Biochemist: We have a nanobody designed against large ribosomal subunit protein uL18. How does it sit on its target?

Target sequence: MITKVDRNAVRKKRHARIRKKIFGTTERPRLSVFRSNKHIYAQIIDDTKSATIVSASTLDKEFGLDSTNNIEAAKKVGELVAKRALEKGIKQVVFDRGGYLYHGRVKALADAAREAGLEF

Starting nanobody: DVQLVESGGGLVQAGGSLRVSCAASGRTFSDLSFGWFRQAPGKEREFVAAITSFGLVTYYADSVKGRFTISRDSAKNTVYLQMNSLKPEDTAVYYCAARERGRYVNLYREESYDYWGQGTQVTVSS

Structural biologist: It lies across a mostly helical surface. Numbering each chain sequentially, the binder's CDR2 gathers around target E79, while its CDR3 reaches target K75, R114 and E115. All structures and binding effects here are computed, and none has been tested experimentally. Each step is compared with the parent sequence, the best design up to that point.

Biochemist: What does R101Y do in the binder's CDR3?

Structural biologist: Predicted binding is stronger. The arginine holds its positive charge close to target K75. Tyrosine still touches K75, adds contact with D111 and A112, and hydrogen-bonds to the backbone of A108 and A112. Relief of repulsion and a closer fit probably both help. Y101 joins the parent sequence.

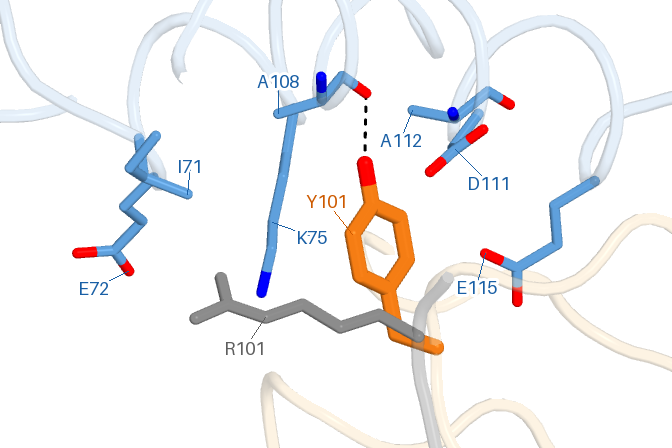
R101Y beside target K75, A108, D111 and A112, with the old side chain gray, the new one orange and target residues blue. Each close-up shows one of several predicted models, with close polar atoms joined by dashes; the text goes by what most predictions agree on, which may be fewer bonds.

Biochemist: And L56A, in CDR2?

Structural biologist: It is predicted to diminish binding sharply. Leucine rests against target E79, L80 and K83, whereas alanine reaches only E79. Its own backbone hydrogen bond survives, but those from binder G55 to target E79 and binder Y101 to target A108 disappear. Leucine's nonpolar bulk seems to help seat the loop.

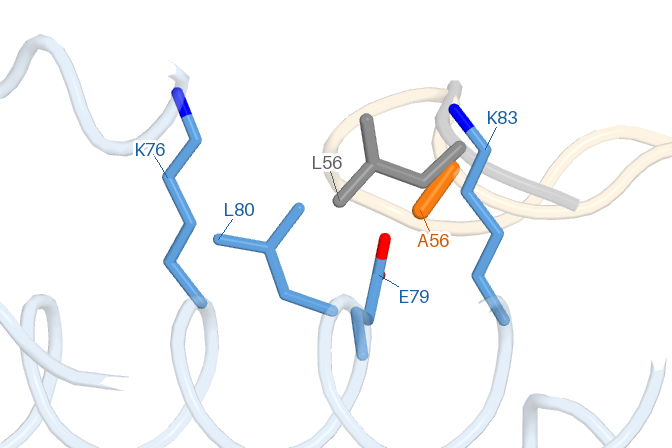
L56A with target E79, L80 and K83.

Biochemist: How does D31N fare in CDR1?

Structural biologist: Predicted binding is essentially unchanged. Aspartate forms a salt bridge with target K75, which the neutral asparagine only grazes, and binder Y101 loses its bond to target A108. Neither interaction appears essential. The parent sequence keeps D31.

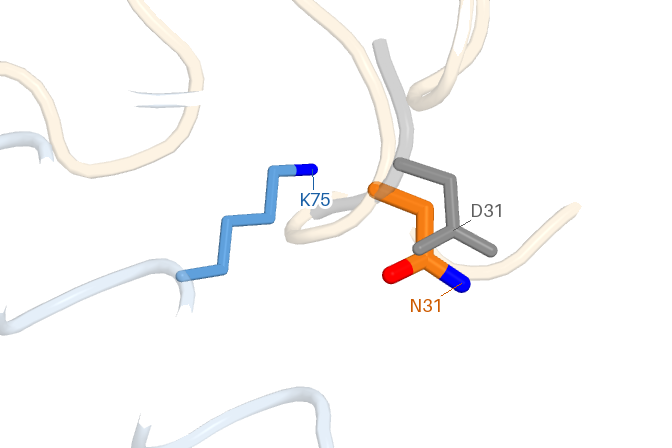
D31N with target K75.

Biochemist: What about L56H?

Structural biologist: Predicted binding is much weaker, and the model cannot place the nanobody reliably, so there are no new contacts to interpret. A flat, polar ring may be a poor substitute for leucine beside target L80.

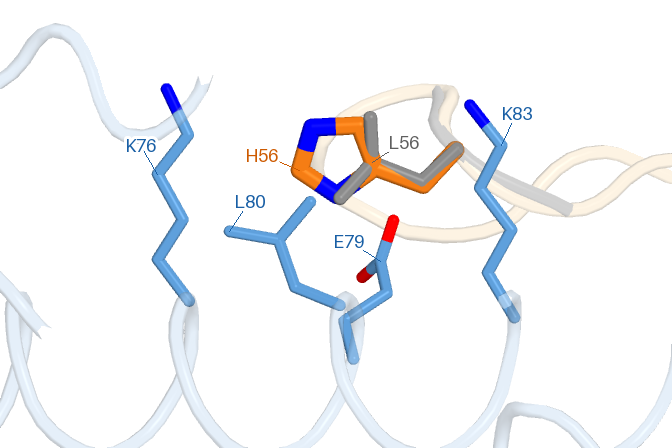
L56H with target E79, L80 and K83.

Biochemist: Next door in CDR2, what happens with G55D?

Structural biologist: That mutation is predicted to diminish binding greatly. Glycine donates a backbone hydrogen bond to target E79; with aspartate, the binding geometry becomes uncertain. Adding a side chain may crowd the turn, and this one also brings negative charge toward a glutamate.

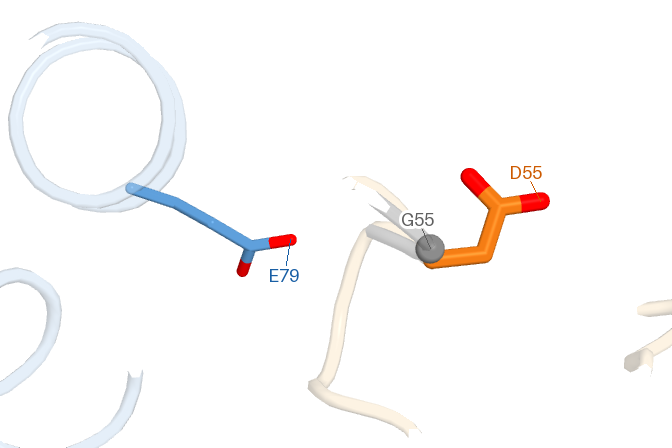
G55D with target E79.

Biochemist: And G55P?

Structural biologist: Predicted binding is far weaker, with no dependable arrangement of the complex. Proline lacks the amide hydrogen that glycine offers target E79, and it restricts the backbone. Both replacements suggest that this turn needs glycine's small size or flexibility.

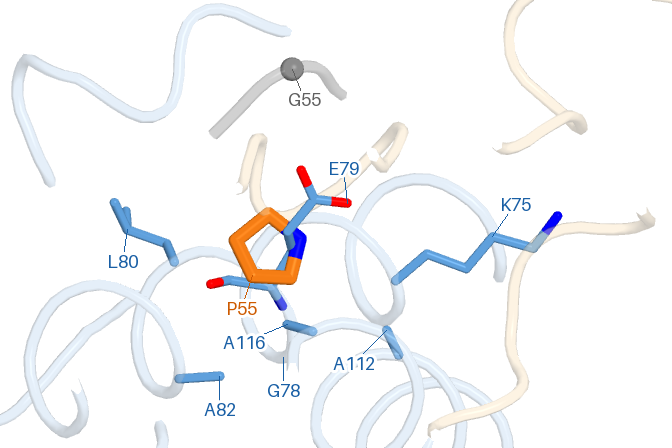
G55P laid onto the earlier design's pose, with target K75, E79, A82 and A112.

Biochemist: Farther along CDR2, what comes of Y59S?

Structural biologist: There is little change in predicted binding. Tyrosine leans on target A116 and hydrogen-bonds to its backbone, while the shorter serine makes no lasting contact. That interaction appears dispensable, though the parent sequence retains Y59.

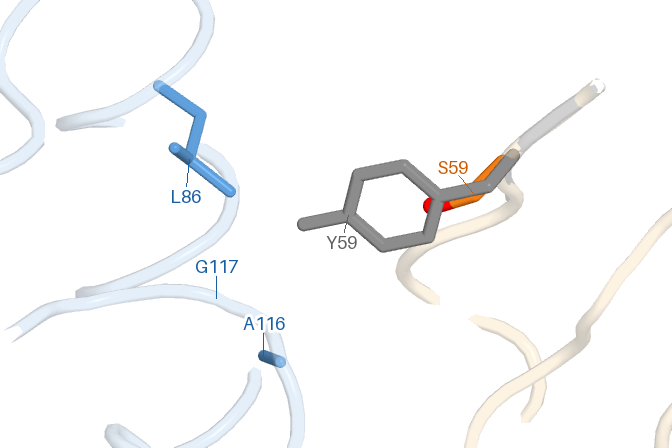
Y59S with target L86, A116 and G117.

Biochemist: How does the design respond to L56D?

Structural biologist: With much weaker predicted binding. The model settles on no trustworthy placement. Aspartate gives up leucine's nonpolar surface and would put a negative charge beside target E79, which nearby K83 apparently cannot offset.

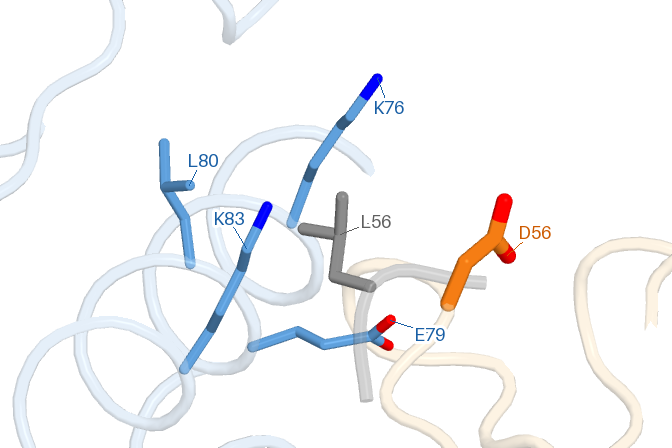
L56D laid onto the earlier design's pose, with target E79, L80 and K83.

Biochemist: And L56Q?

Structural biologist: It is predicted to diminish binding, though less severely. Glutamine keeps the backbone bond to target E79 and still touches E79 and K83, but loses L80. Its length may preserve part of the fit, while its polar tip suits that leucine poorly.

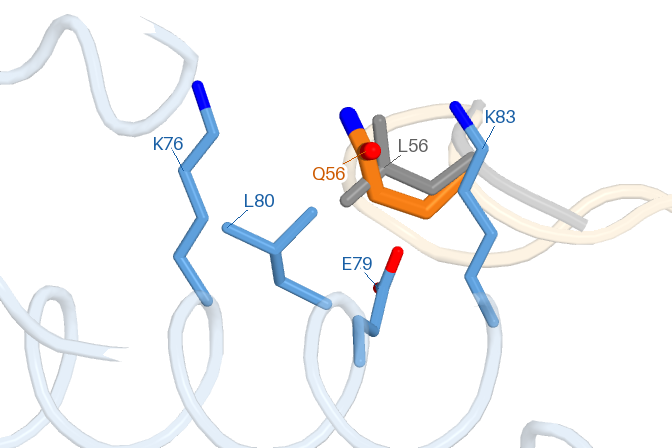
L56Q with target E79, L80 and K83.

Biochemist: What about the isomer, L56I?

Structural biologist: Predicted binding is weaker. Isoleucine touches target E79, L80 and K83, and even adds K76, but the backbone bonds from binder positions 55 and 56 to E79 are lost. Branching next to the backbone may shift the loop, so hydrophobicity alone seems insufficient. L56 stays.

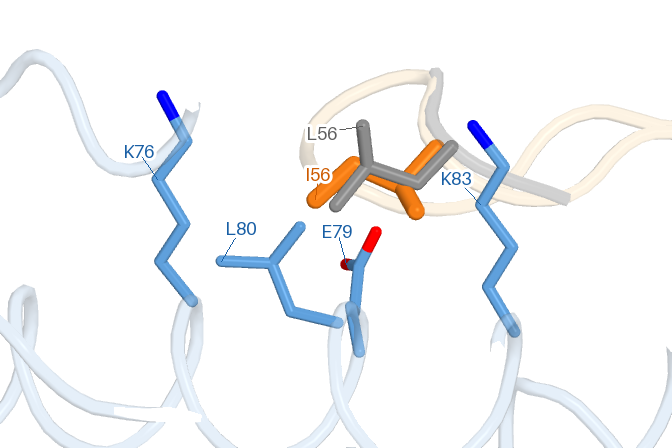
L56I with target K76, E79, L80 and K83.

Biochemist: Back in CDR3, what does Y101W do?

Structural biologist: Predicted binding stays about level. Tryptophan gives up tyrosine's hydrogen bonds and its contact with target A112, keeps K75 and D111, and lies against I71 and A108. Binder F54 also picks up target L65. The gains may balance the losses, and Y101 remains.

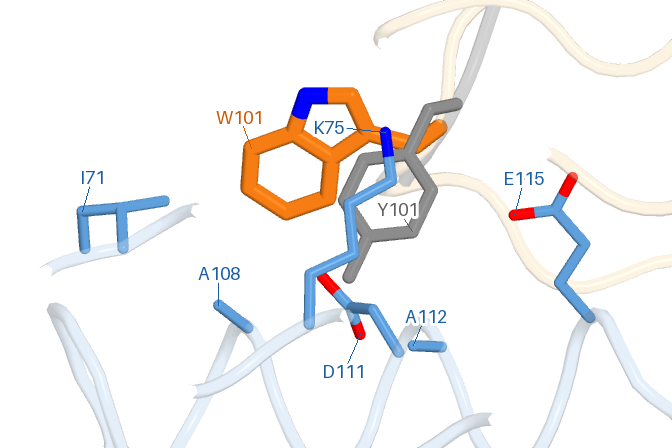
Y101W with target I71, K75, A108 and D111.

Biochemist: Take F54L, in CDR2.

Structural biologist: This is predicted to diminish binding substantially. Phenylalanine spreads across target E72, K75, K76 and E79, with a backbone bond to E79. The leucine variant cannot be positioned with confidence. The broad ring probably covers the hydrocarbon portions of those charged side chains in a way leucine cannot.

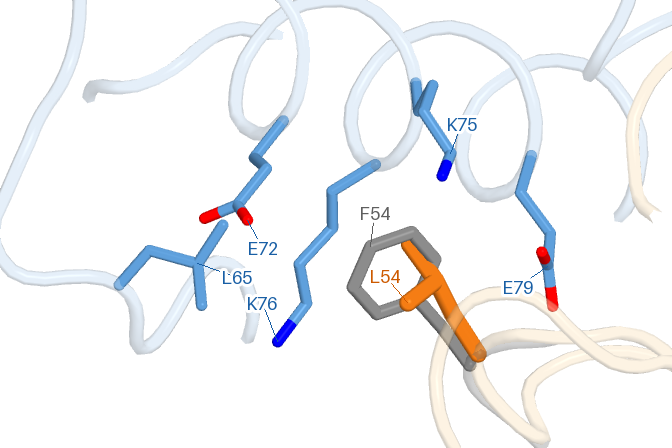
F54L with target E72, K75, K76 and E79.

Biochemist: What is the effect of S33K in CDR1?

Structural biologist: Predicted binding is weaker. Serine hydrogen-bonds to target E115 in the parent sequence. Lysine lies against E115 and forms a salt bridge, and binder G102 gains a backbone bond to it. Those contacts do not explain the decline; perhaps the long side chain is costly to accommodate.

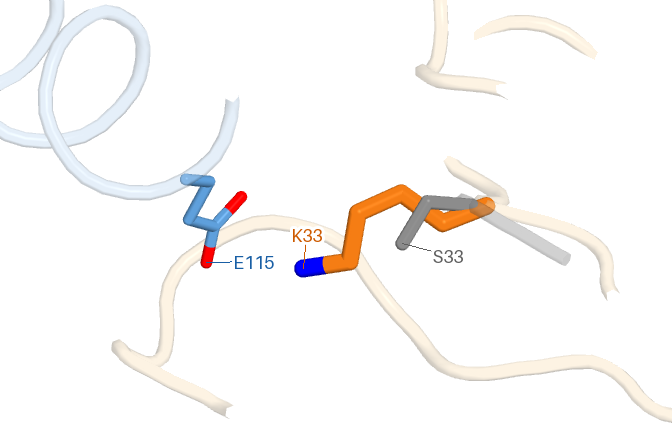
S33K with target E115.

Biochemist: And the opposite charge, S33D?

Structural biologist: Predicted binding is far weaker, and the complex has no well-defined geometry. Aspartate would replace serine's hydrogen bond with a like charge facing target E115. With both charges disfavored, a small neutral residue looks best suited here.

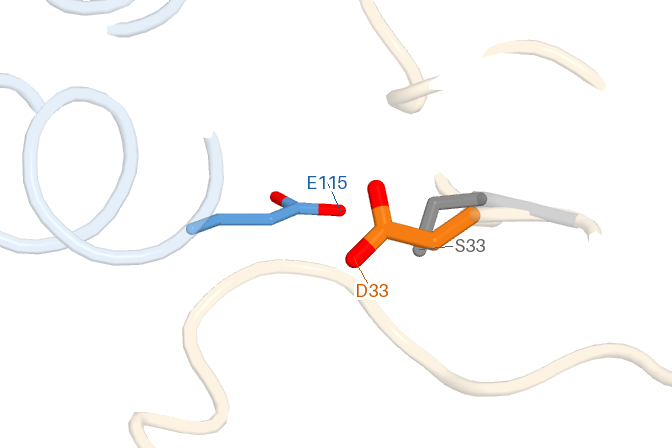
S33D laid onto the earlier design's pose, with target E115.

Biochemist: What about L107R, in CDR3?

Structural biologist: It is predicted to boost binding. Leucine only brushes target E115, whereas the longer arginine hydrogen-bonds to that residue's backbone. Binder F54 also gains contact with target L65. Arginine's reach and hydrogen-bond donors plausibly make use of a position that contributed little. R107 is carried forward alongside Y101.

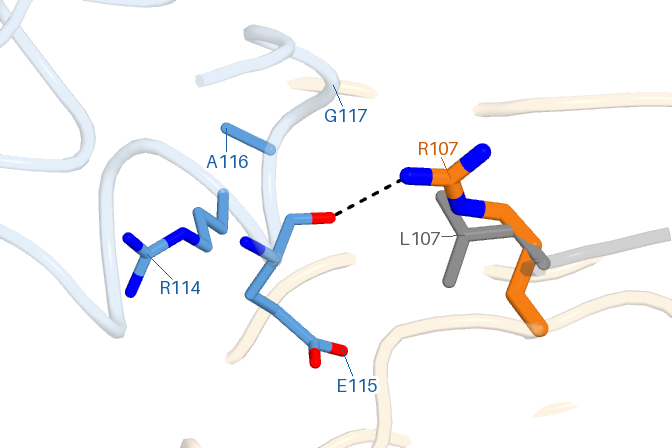
L107R with target R114, E115 and A116.

Biochemist: How does V57A do in CDR2?

Structural biologist: Predicted binding becomes much weaker. Valine nestles against target K83 and A116, while alanine merely skims E79 and A116. Binder S53 also loses its backbone bond to target E79, suggesting that valine braces the loop as well as filling space.

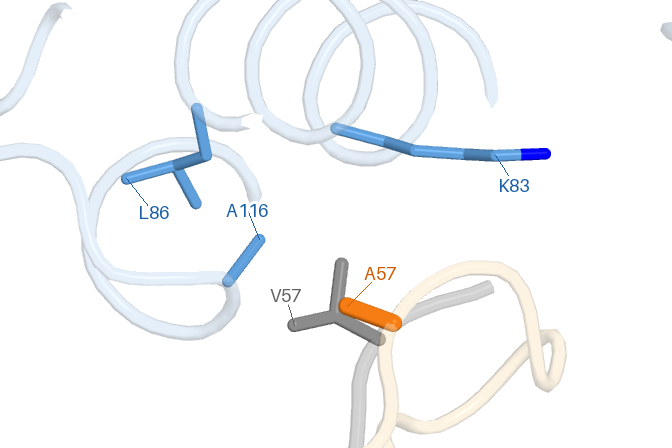
V57A with target K83, L86 and A116.

Biochemist: And S53M, in the same loop?

Structural biologist: The mutation is predicted to boost binding. Methionine preserves serine's backbone bond to target E79 and adds side-chain contact with K75 and A112, probably filling space that serine leaves open. Binder S30 gains a backbone bond to target K75. In exchange, binder F54 loses target L65, binder Y101 loses target A112, and binder D31 approaches the like charge of target E72. M53 enters the parent sequence.

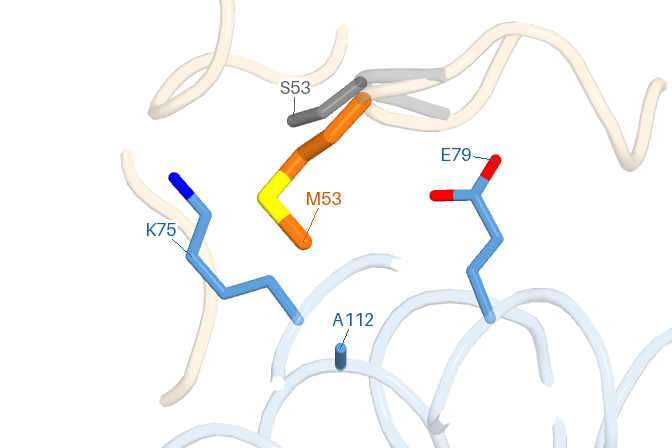
S53M with target K75, E79 and A112.

Biochemist: Which design comes out best overall?

Structural biologist: The one carrying S53M+R101Y+L107R. Its predicted binding is far stronger than the starting design's, and its interface is modeled with confidence.

Final nanobody: DVQLVESGGGLVQAGGSLRVSCAASGRTFSDLSFGWFRQAPGKEREFVAAITMFGLVTYYADSVKGRFTISRDSAKNTVYLQMNSLKPEDTAVYYCAAREYGRYVNRYREESYDYWGQGTQVTVSS

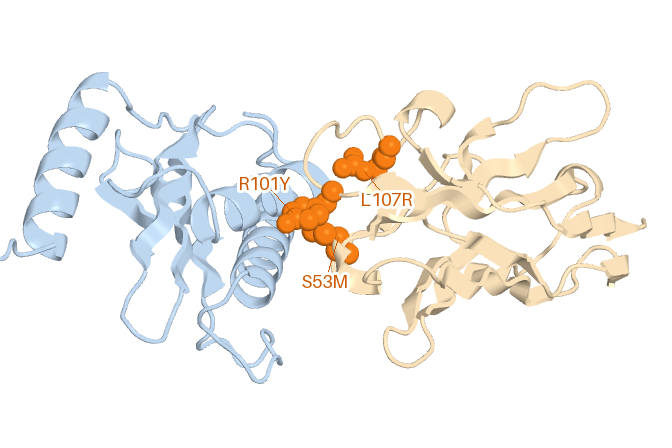
The whole final complex, with the target pale blue, the binder pale orange and the side chains that differ from the start as orange spheres.

Biochemist: So what does this target want from a binder?

Structural biologist: The predictions favor a CDR2 that surrounds target E79 with hydrogen bonds, from the T52 side chain and the backbone of positions 53 through 56. Around that anchor, they favor closely fitted nonpolar residues: methionine at 53, phenylalanine at 54, glycine at 55, leucine at 56 and valine at 57.

Elsewhere on the binder, they favor tyrosine or tryptophan at 101 against target K75 and D111. Target E115 is well served by a small neutral serine at 33, the salt bridge from R99, which was never varied, and arginine at 107 reaching its backbone. Binder positions 31 and 59 look more forgiving.

The models argue against shrinking the side chains at 54, 56 or 57, changing the branching or polarity at 56, or replacing G55. They also disfavor acids facing target E79 or E115, and arginine at 101 beside target K75. Even a complementary charge, such as lysine at 33, can diminish predicted binding, so fit appears to matter as much as charge.